# Designing a minibinder against a DUF1844 domain-containing protein

The target is a DUF1844 domain-containing protein from Microbacterium.

Target sequence: MADISAWRVNDVVAFEAMRESATMLTALLLHGSTDGRQTLSGAIDEVTKLRESVLKTDSDDRAEVSRLAKSIERRIVQLRDSQP

Starting binder sequence: PALRRVRARLREFIRRVRSPRARAMFEKIMRFLLRNAGKPNATKRFLRFLNSQYQSLVEEIRESGEESEEEREEIEEFEDFILALYLILAEDD

Here is the predicted structure of the unmutated complex.
Amino acid sequence: MADISAWRVNDVVAFEAMRESATMLTALLLHGSTDGRQTLSGAIDEVTKLRESVLKTDSDDRAEVSRLAKSIERRIVQLRDSQP
Amino acid sequence: PALRRVRARLREFIRRVRSPRARAMFEKIMRFLLRNAGKPNATKRFLRFLNSQYQSLVEEIRESGEESEEEREEIEEFEDFILALYLILAEDD
């Protein structure tokens, strides 16, 4: 039974996963500022822009949710790979 | 100094927040602030504590997976408040 109802559930799951990734990225950015890897003000600027992007994203706009989720995950990978 | 403004802002958050979970976290943060404000490197110590509390929240969200809409809004409100504290710390010396 893969109909419109299942499709809508997947949209909600994708949106929530993107928001969770955004929270994780926020924590990573702020943590990096305490280790001297970036300035606190620079981290806050990136976080503020991230939160604005999330707030502007319509949960029904699947393409935008996917684009933002991919951007967030790429940034998370970058931050983790820059660790010694 | 920045920590005095953080204290004032944090007290406002505690008065306004409705969620018992969020209030408990802000009260824990306030307790840490008050106990450590006069110690060496108070700002750095407070920043590390904030980071640890935020990471704990992130882990709780990851494990929950089945948050209600109301819980999600509470977490977003908490994030707004904690970022306001970080902003104060970033703009002052």

All structures here are computed, and every effect on binding is a prediction drawn from them rather than a measurement.

## Binder helices 3 and 4

Step 1 makes the mutation E76->D in binder helix 4. The starting design has no reliable placement on the target, so E76 has no known partner. The mutation yields a binder predicted to be about equivalent to its parent, the best design so far. Shortening the acidic side chain leaves the placement unresolved, and the parent is kept.

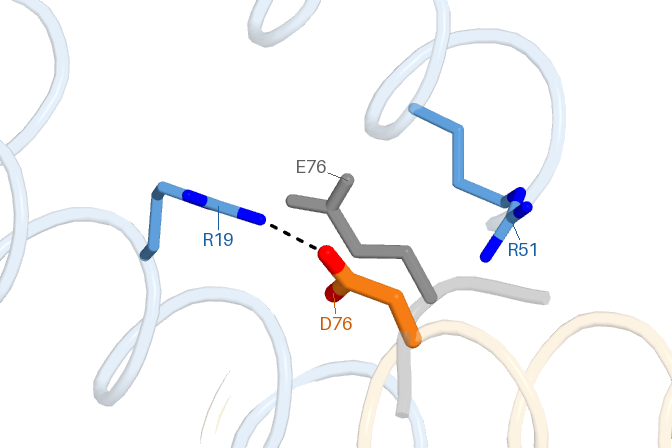
E76->D near target R19 and R51, with the old side chain in gray, the new one in orange and target residues in blue. In every panel, a dashed line is a polar contact in that particular model; only those that persist from model to model count as bonds in the text.

Step 2 tests L87->F, also in helix 4, where the leucine has no assignable contacts. The binder bearing it is predicted to perform like the parent. F87 rests against target I44, a reasonable hydrophobic pairing, but this brings no clear gain and is not carried forward.

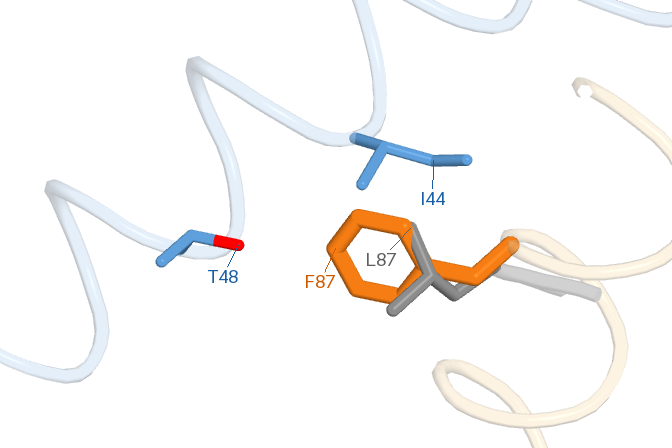
L87->F beside target I44 and T48.

Step 3 introduces R72->K in helix 4, again at a residue with no established partner. Per the model, it probably impairs recognition of the target. The positive charge is conserved and the variant remains unplaced, so contacts offer no explanation.

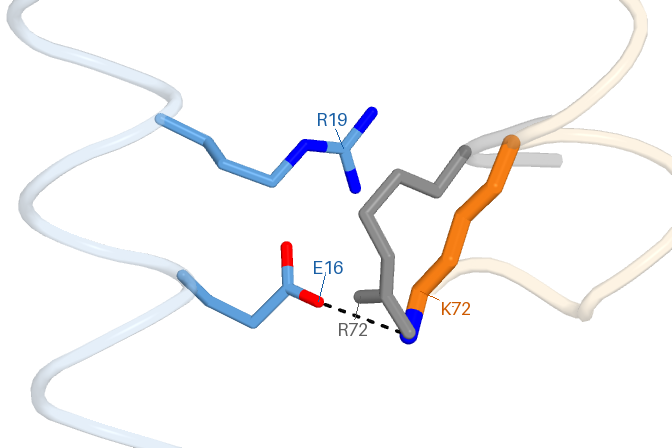
R72->K with target E16 and R19.

Step 4 combines Q55->P + E76->D, in helices 3 and 4, neither with defined contacts. The modelled complex holds together less tightly than the parent's, and its arrangement is still uncertain. Since D76 alone was neutral, suspicion falls on the proline, which lacks the amide hydrogen needed for helical hydrogen bonding.

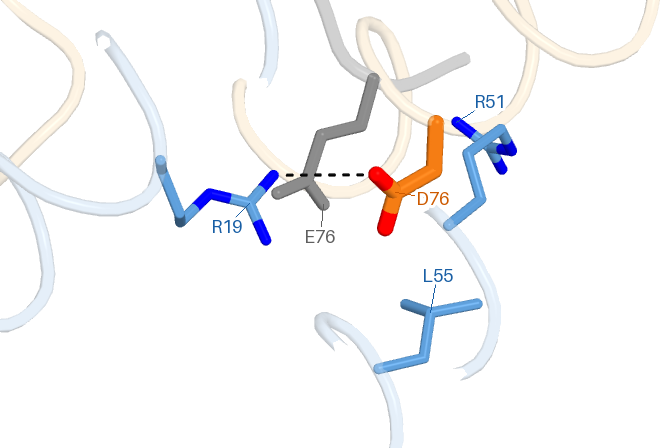
E76->D with target R19, R51 and L55.

Step 5 applies E79->R + Y86->P, two helix 4 positions whose partners are unknown. On this prediction, the pair would make binding weaker. No dependable binding mode emerges. Either the charge reversal or a proline inside the helix could be responsible.

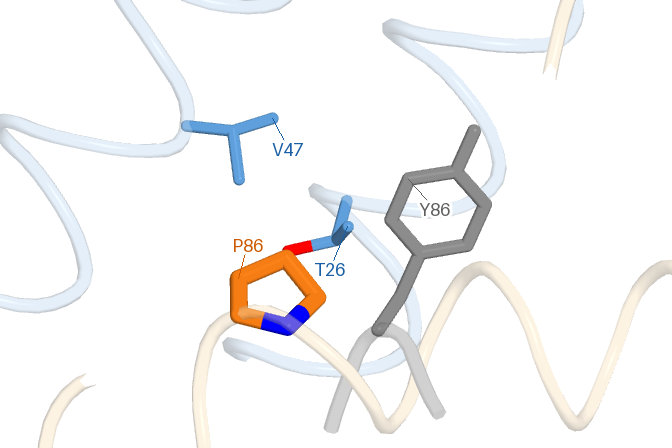
Y86->P near target T26 and V47, with the old binder laid onto the new pose.

Step 6 tries Q55->A in helix 3, where the glutamine has no settled contacts. Predicted affinity is similar to the parent's, and the variant is likewise unplaced. Alanine suits helices, which fits the idea that proline disturbed the backbone in step 4. The starting design remains the parent.

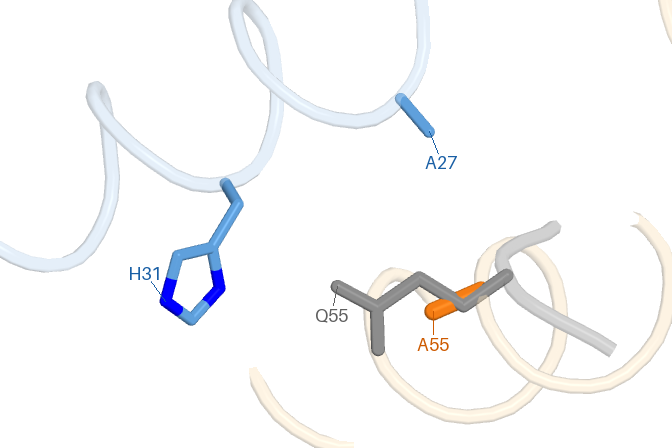
Q55->A with target A27 and H31.

## The later turns of helix 4

Step 7 makes L83->N, replacing a leucine whose surroundings on the target are undefined. It yields a binder predicted to be looser than the parent. The model cannot position this variant either, though losing a hydrophobic, helix-favoring residue to a small polar one is a plausible cause.

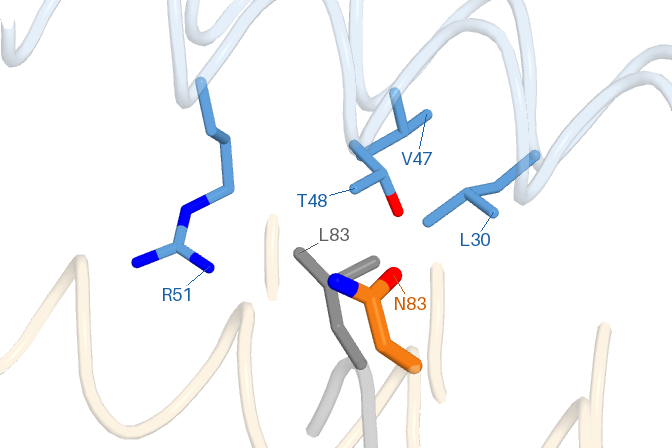
L83->N among target L30, V47, T48 and R51.

Step 8 tests Y86->K, where the tyrosine has no identifiable partner. The binder bearing it is predicted to underperform the parent. Its docking remains uncertain, so any penalty from the added positive charge is conjecture.

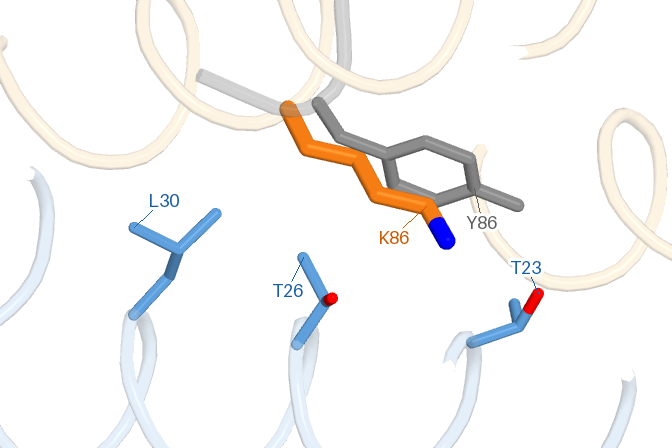
Y86->K near target T23, T26 and L30, with the old binder laid onto the new pose.

Step 9 changes the same unplaced tyrosine with Y86->Q. Per the model, this probably enhances recognition of the target by a large margin. The binder now takes a defined position, with Q86 against target L30, L40 and I44. Glutamine is slimmer than tyrosine, uncharged unlike lysine and helix-compatible unlike proline, so it may fit this hydrophobic patch where the others do not. This variant becomes the parent.

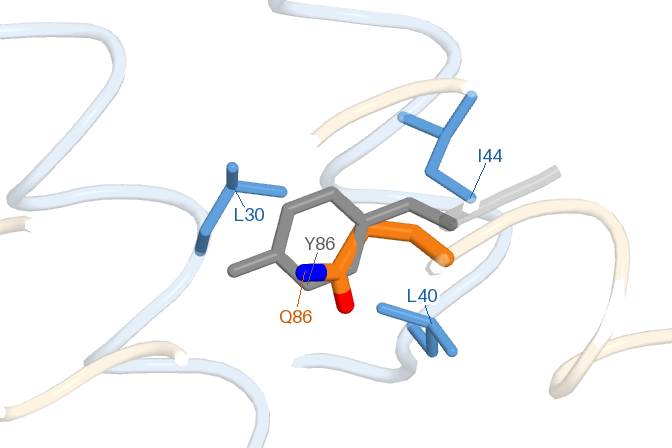
Y86->Q against target L30, L40 and I44.

## Contacts along the paired helices

Step 10 pairs V58->L + E76->D. In the parent, V58 of helix 3 touches target T23 and M24, while E76 forms a salt bridge with target R19. The variant is predicted to bind far less tightly than the parent, and the defined binding mode disappears. Leucine may crowd a space sized for valine, or aspartate may reach the arginine poorly; the step cannot separate these.

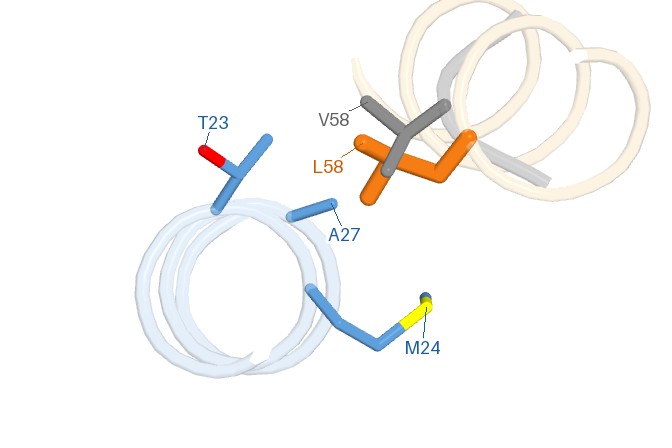
V58->L near target T23, M24 and A27, with the variant laid onto the earlier design's pose.

Step 11 applies L83->R + L87->N. L83 lies against target L30, V47 and R51, and L87 against target I44. On this prediction, the mutations would make binding much weaker. The model no longer finds a trustworthy complex. Both changes put polar groups on a largely hydrophobic surface, and R83 might also be repelled by target R51.

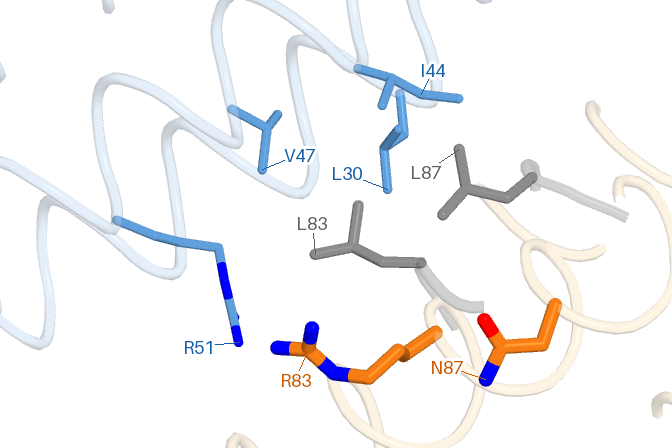
L83->R + L87->N near target L30, I44, V47 and R51, with the variant laid onto the earlier design's pose.

Step 12 tries L83->I at the leucine that spans target L30, V47 and R51. Predicted affinity is lower than the parent's. I83 retains target R51 but loses L30 and V47. Isoleucine is just as hydrophobic but branches nearer the backbone, which suggests that shape matters here as well.

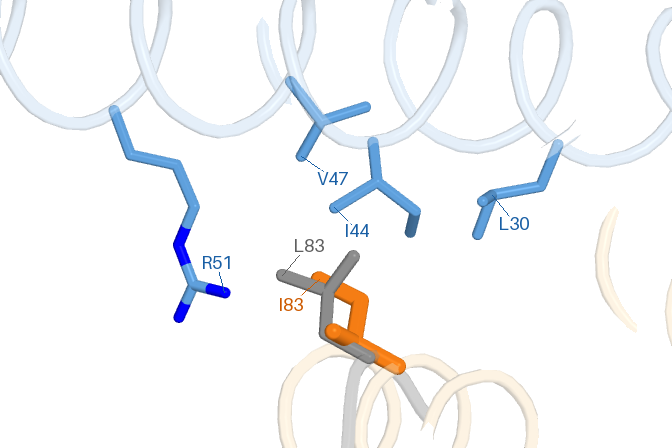
L83->I among target L30, I44, V47 and R51.

Step 13 combines V58->W + A90->R. V58 meets target T23 and M24, and A90, near the end of helix 4, touches target L40. The pair yields a much looser binder in the model, with no credible placement. As in step 10, position 58 is enlarged, so crowding is a reasonable inference, although both steps include a second mutation.

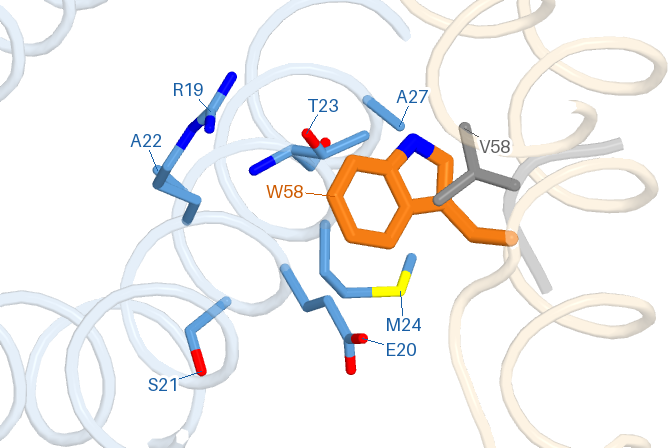
V58->W beside target residues including T23, M24 and A27, with the variant laid onto the earlier design's pose.

Step 14 makes E59->K in helix 3, where the glutamate leans on target M24. The binder bearing it is predicted to fall far short of the parent, and its position becomes indeterminate. The methionine contact alone does not explain so large an effect; the reversed charge is the likelier cause.

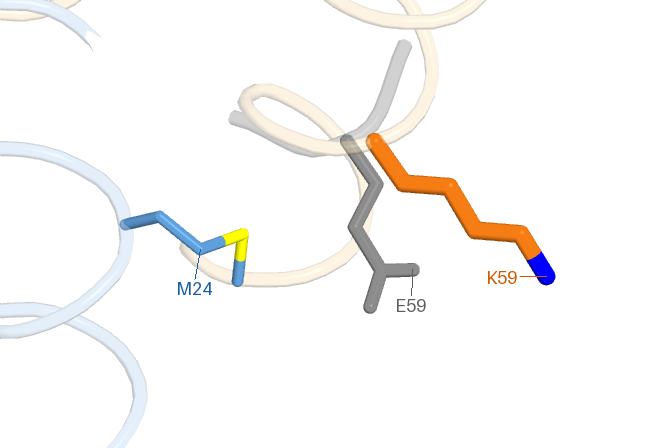
E59->K near target M24, with the variant laid onto the earlier design's pose.

Step 15 introduces R62->L + A90->K. R62 of helix 3 touches target M24, and A90 touches target L40. Per the model, the pair probably enhances recognition greatly. L62 covers target E20, T23 and M24, K90 reaches target S41 as well as L40, and binder S52 gains contact with target H31. Leucine plausibly suits the methionine better than arginine does, while lysine can lay its hydrocarbon stem along target L40. Neither mutation is tested alone, and both pass into the new parent.

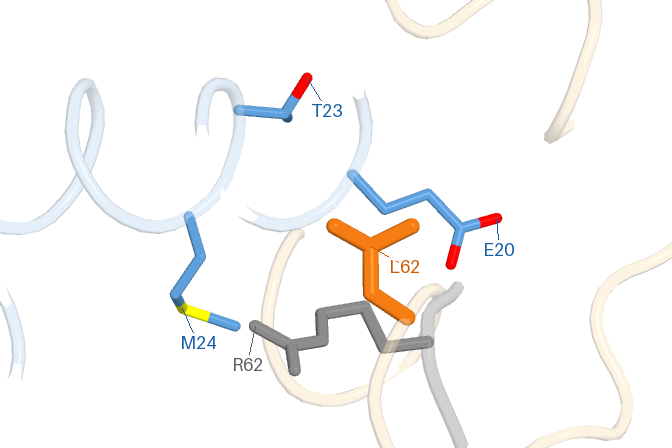
R62->L against target E20, T23 and M24.

## Charged contacts and neighboring packing

Step 16 tests E76->D + L83->I. E76 pairs with target R19, and L83 contacts target L30, V47 and R51. The modelled complex is less tightly bound than the parent's. D76 preserves the salt bridge, but I83 loses target L30. Binder E79 also gives up its packing against target R51 and gains a hydrogen bond to target T26. Given step 12, the isoleucine is the more likely cause.

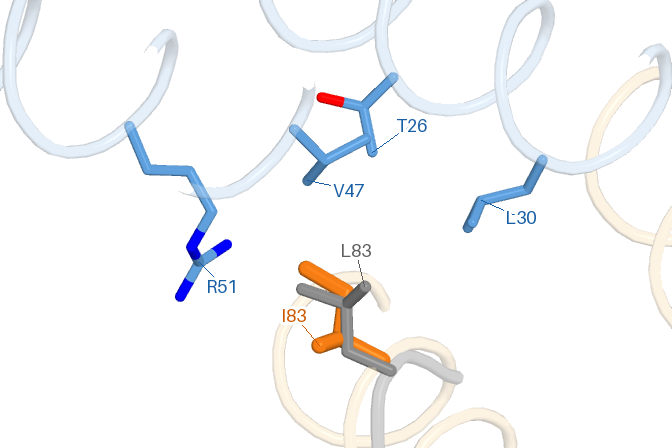
L83->I with target T26, L30, V47 and R51.

Step 17 applies D80->A + K90->L. Binder D80 forms a salt bridge with target R51, and K90 lies along target L40 and S41. On this prediction, binding would be far weaker, and the complex loses its defined arrangement. Alanine cannot pair with the arginine, and leucine may suit the partly polar site near target S41 poorly. Their separate effects are unknown.

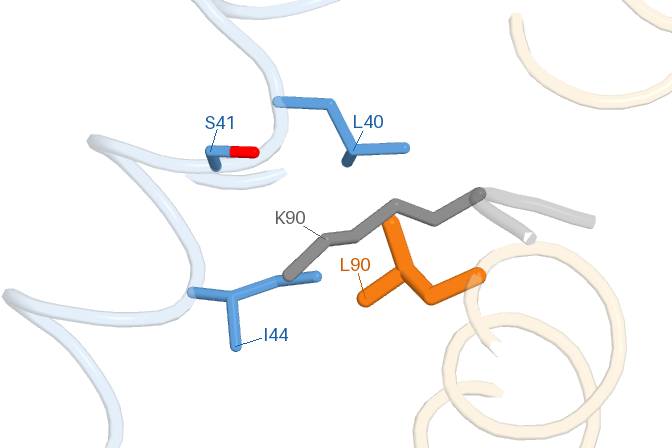
K90->L near target L40, S41 and I44, with the variant laid onto the earlier design's pose.

Step 18 makes L83->I alone in the current parent, where the leucine still touches target L30, V47 and R51. Predicted affinity is lower, so the aspartate is not needed to explain step 16. I83 now meets target L30 and I44. Binder Q55 gains target M24, but binder R48 leaves target T34, S52 leaves target H31, and binder N51 loses its hydrogen bond to the backbone of target L30. A poor fit on helix 4 seems to shift helix 3 as well.

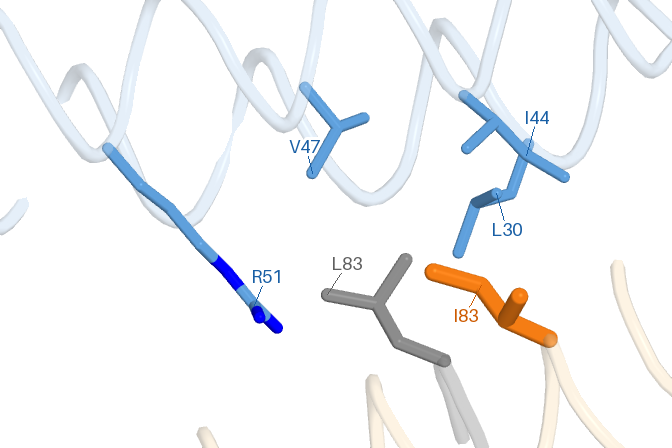
L83->I among target L30, I44, V47 and R51.

Step 19 combines Q55->A + E76->D. Q55 sits against target A27 and L28 and hydrogen bonds to target H31, while E76 pairs with target R19. The mutations yield a binder predicted to be far looser than the parent. A55 keeps only target A27, and binder S52 loses target H31; new contacts from binder N51 to target T34 and binder E79 to target T26 do not compensate. Because D76 keeps its salt bridge, the lost glutamine is the likelier cause, though it is not isolated here. Each mutation was neutral in the starting design, perhaps because there was no settled interface to disrupt.

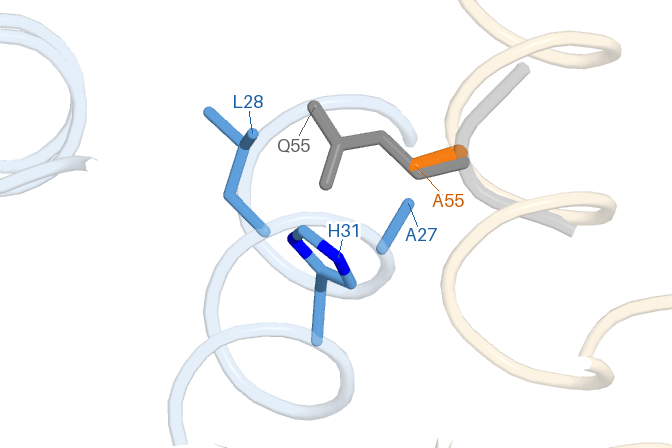
Q55->A beside target A27, L28 and H31.

## The interface as a whole

The best design is the step 15 variant, which carries R62->L + Y86->Q + A90->K. It is predicted to bind far better than the starting design, through a confidently modelled interface.

Final binder sequence: PALRRVRARLREFIRRVRSPRARAMFEKIMRFLLRNAGKPNATKRFLRFLNSQYQSLVEEILESGEESEEEREEIEEFEDFILALQLILKEDD

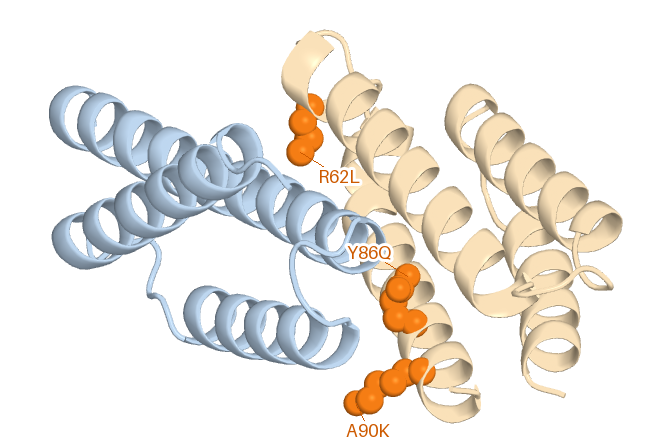
The final complex, with the target in pale blue, the binder in pale orange and side chains that differ from the start as orange spheres.

The predictions favor a binder that lays two helices across the target's helical surface. On helix 4, leucines at 83 and 87 cover target L30, I44, V47 and the stem of R51. Position 83 prefers leucine to both isoleucine and the polar residues tried. At 86, neutral glutamine is favored over tyrosine or lysine and gives the clearest gain from a single mutation.

On helix 3, the predictions favor a compact valine at 58, facing target T23, M24 and A27, and a glutamine at 55 that can hydrogen bond to target H31. Leucine at 62 beside target M24 and lysine at 90 beside target L40 and S41 are supported as a pair.

Acidic residues border this packing in the final model. Binder E76 pairs with target R19, binder E79 and D80 with target R51, and binder E59 with target R80, a partner that may account for the cost of lysine at 59. The predictions argue against reversing that charge and, less certainly because the mutations came in pairs, against removing the acids at 79 and 80, enlarging position 58, shortening position 55 or placing proline within either helix.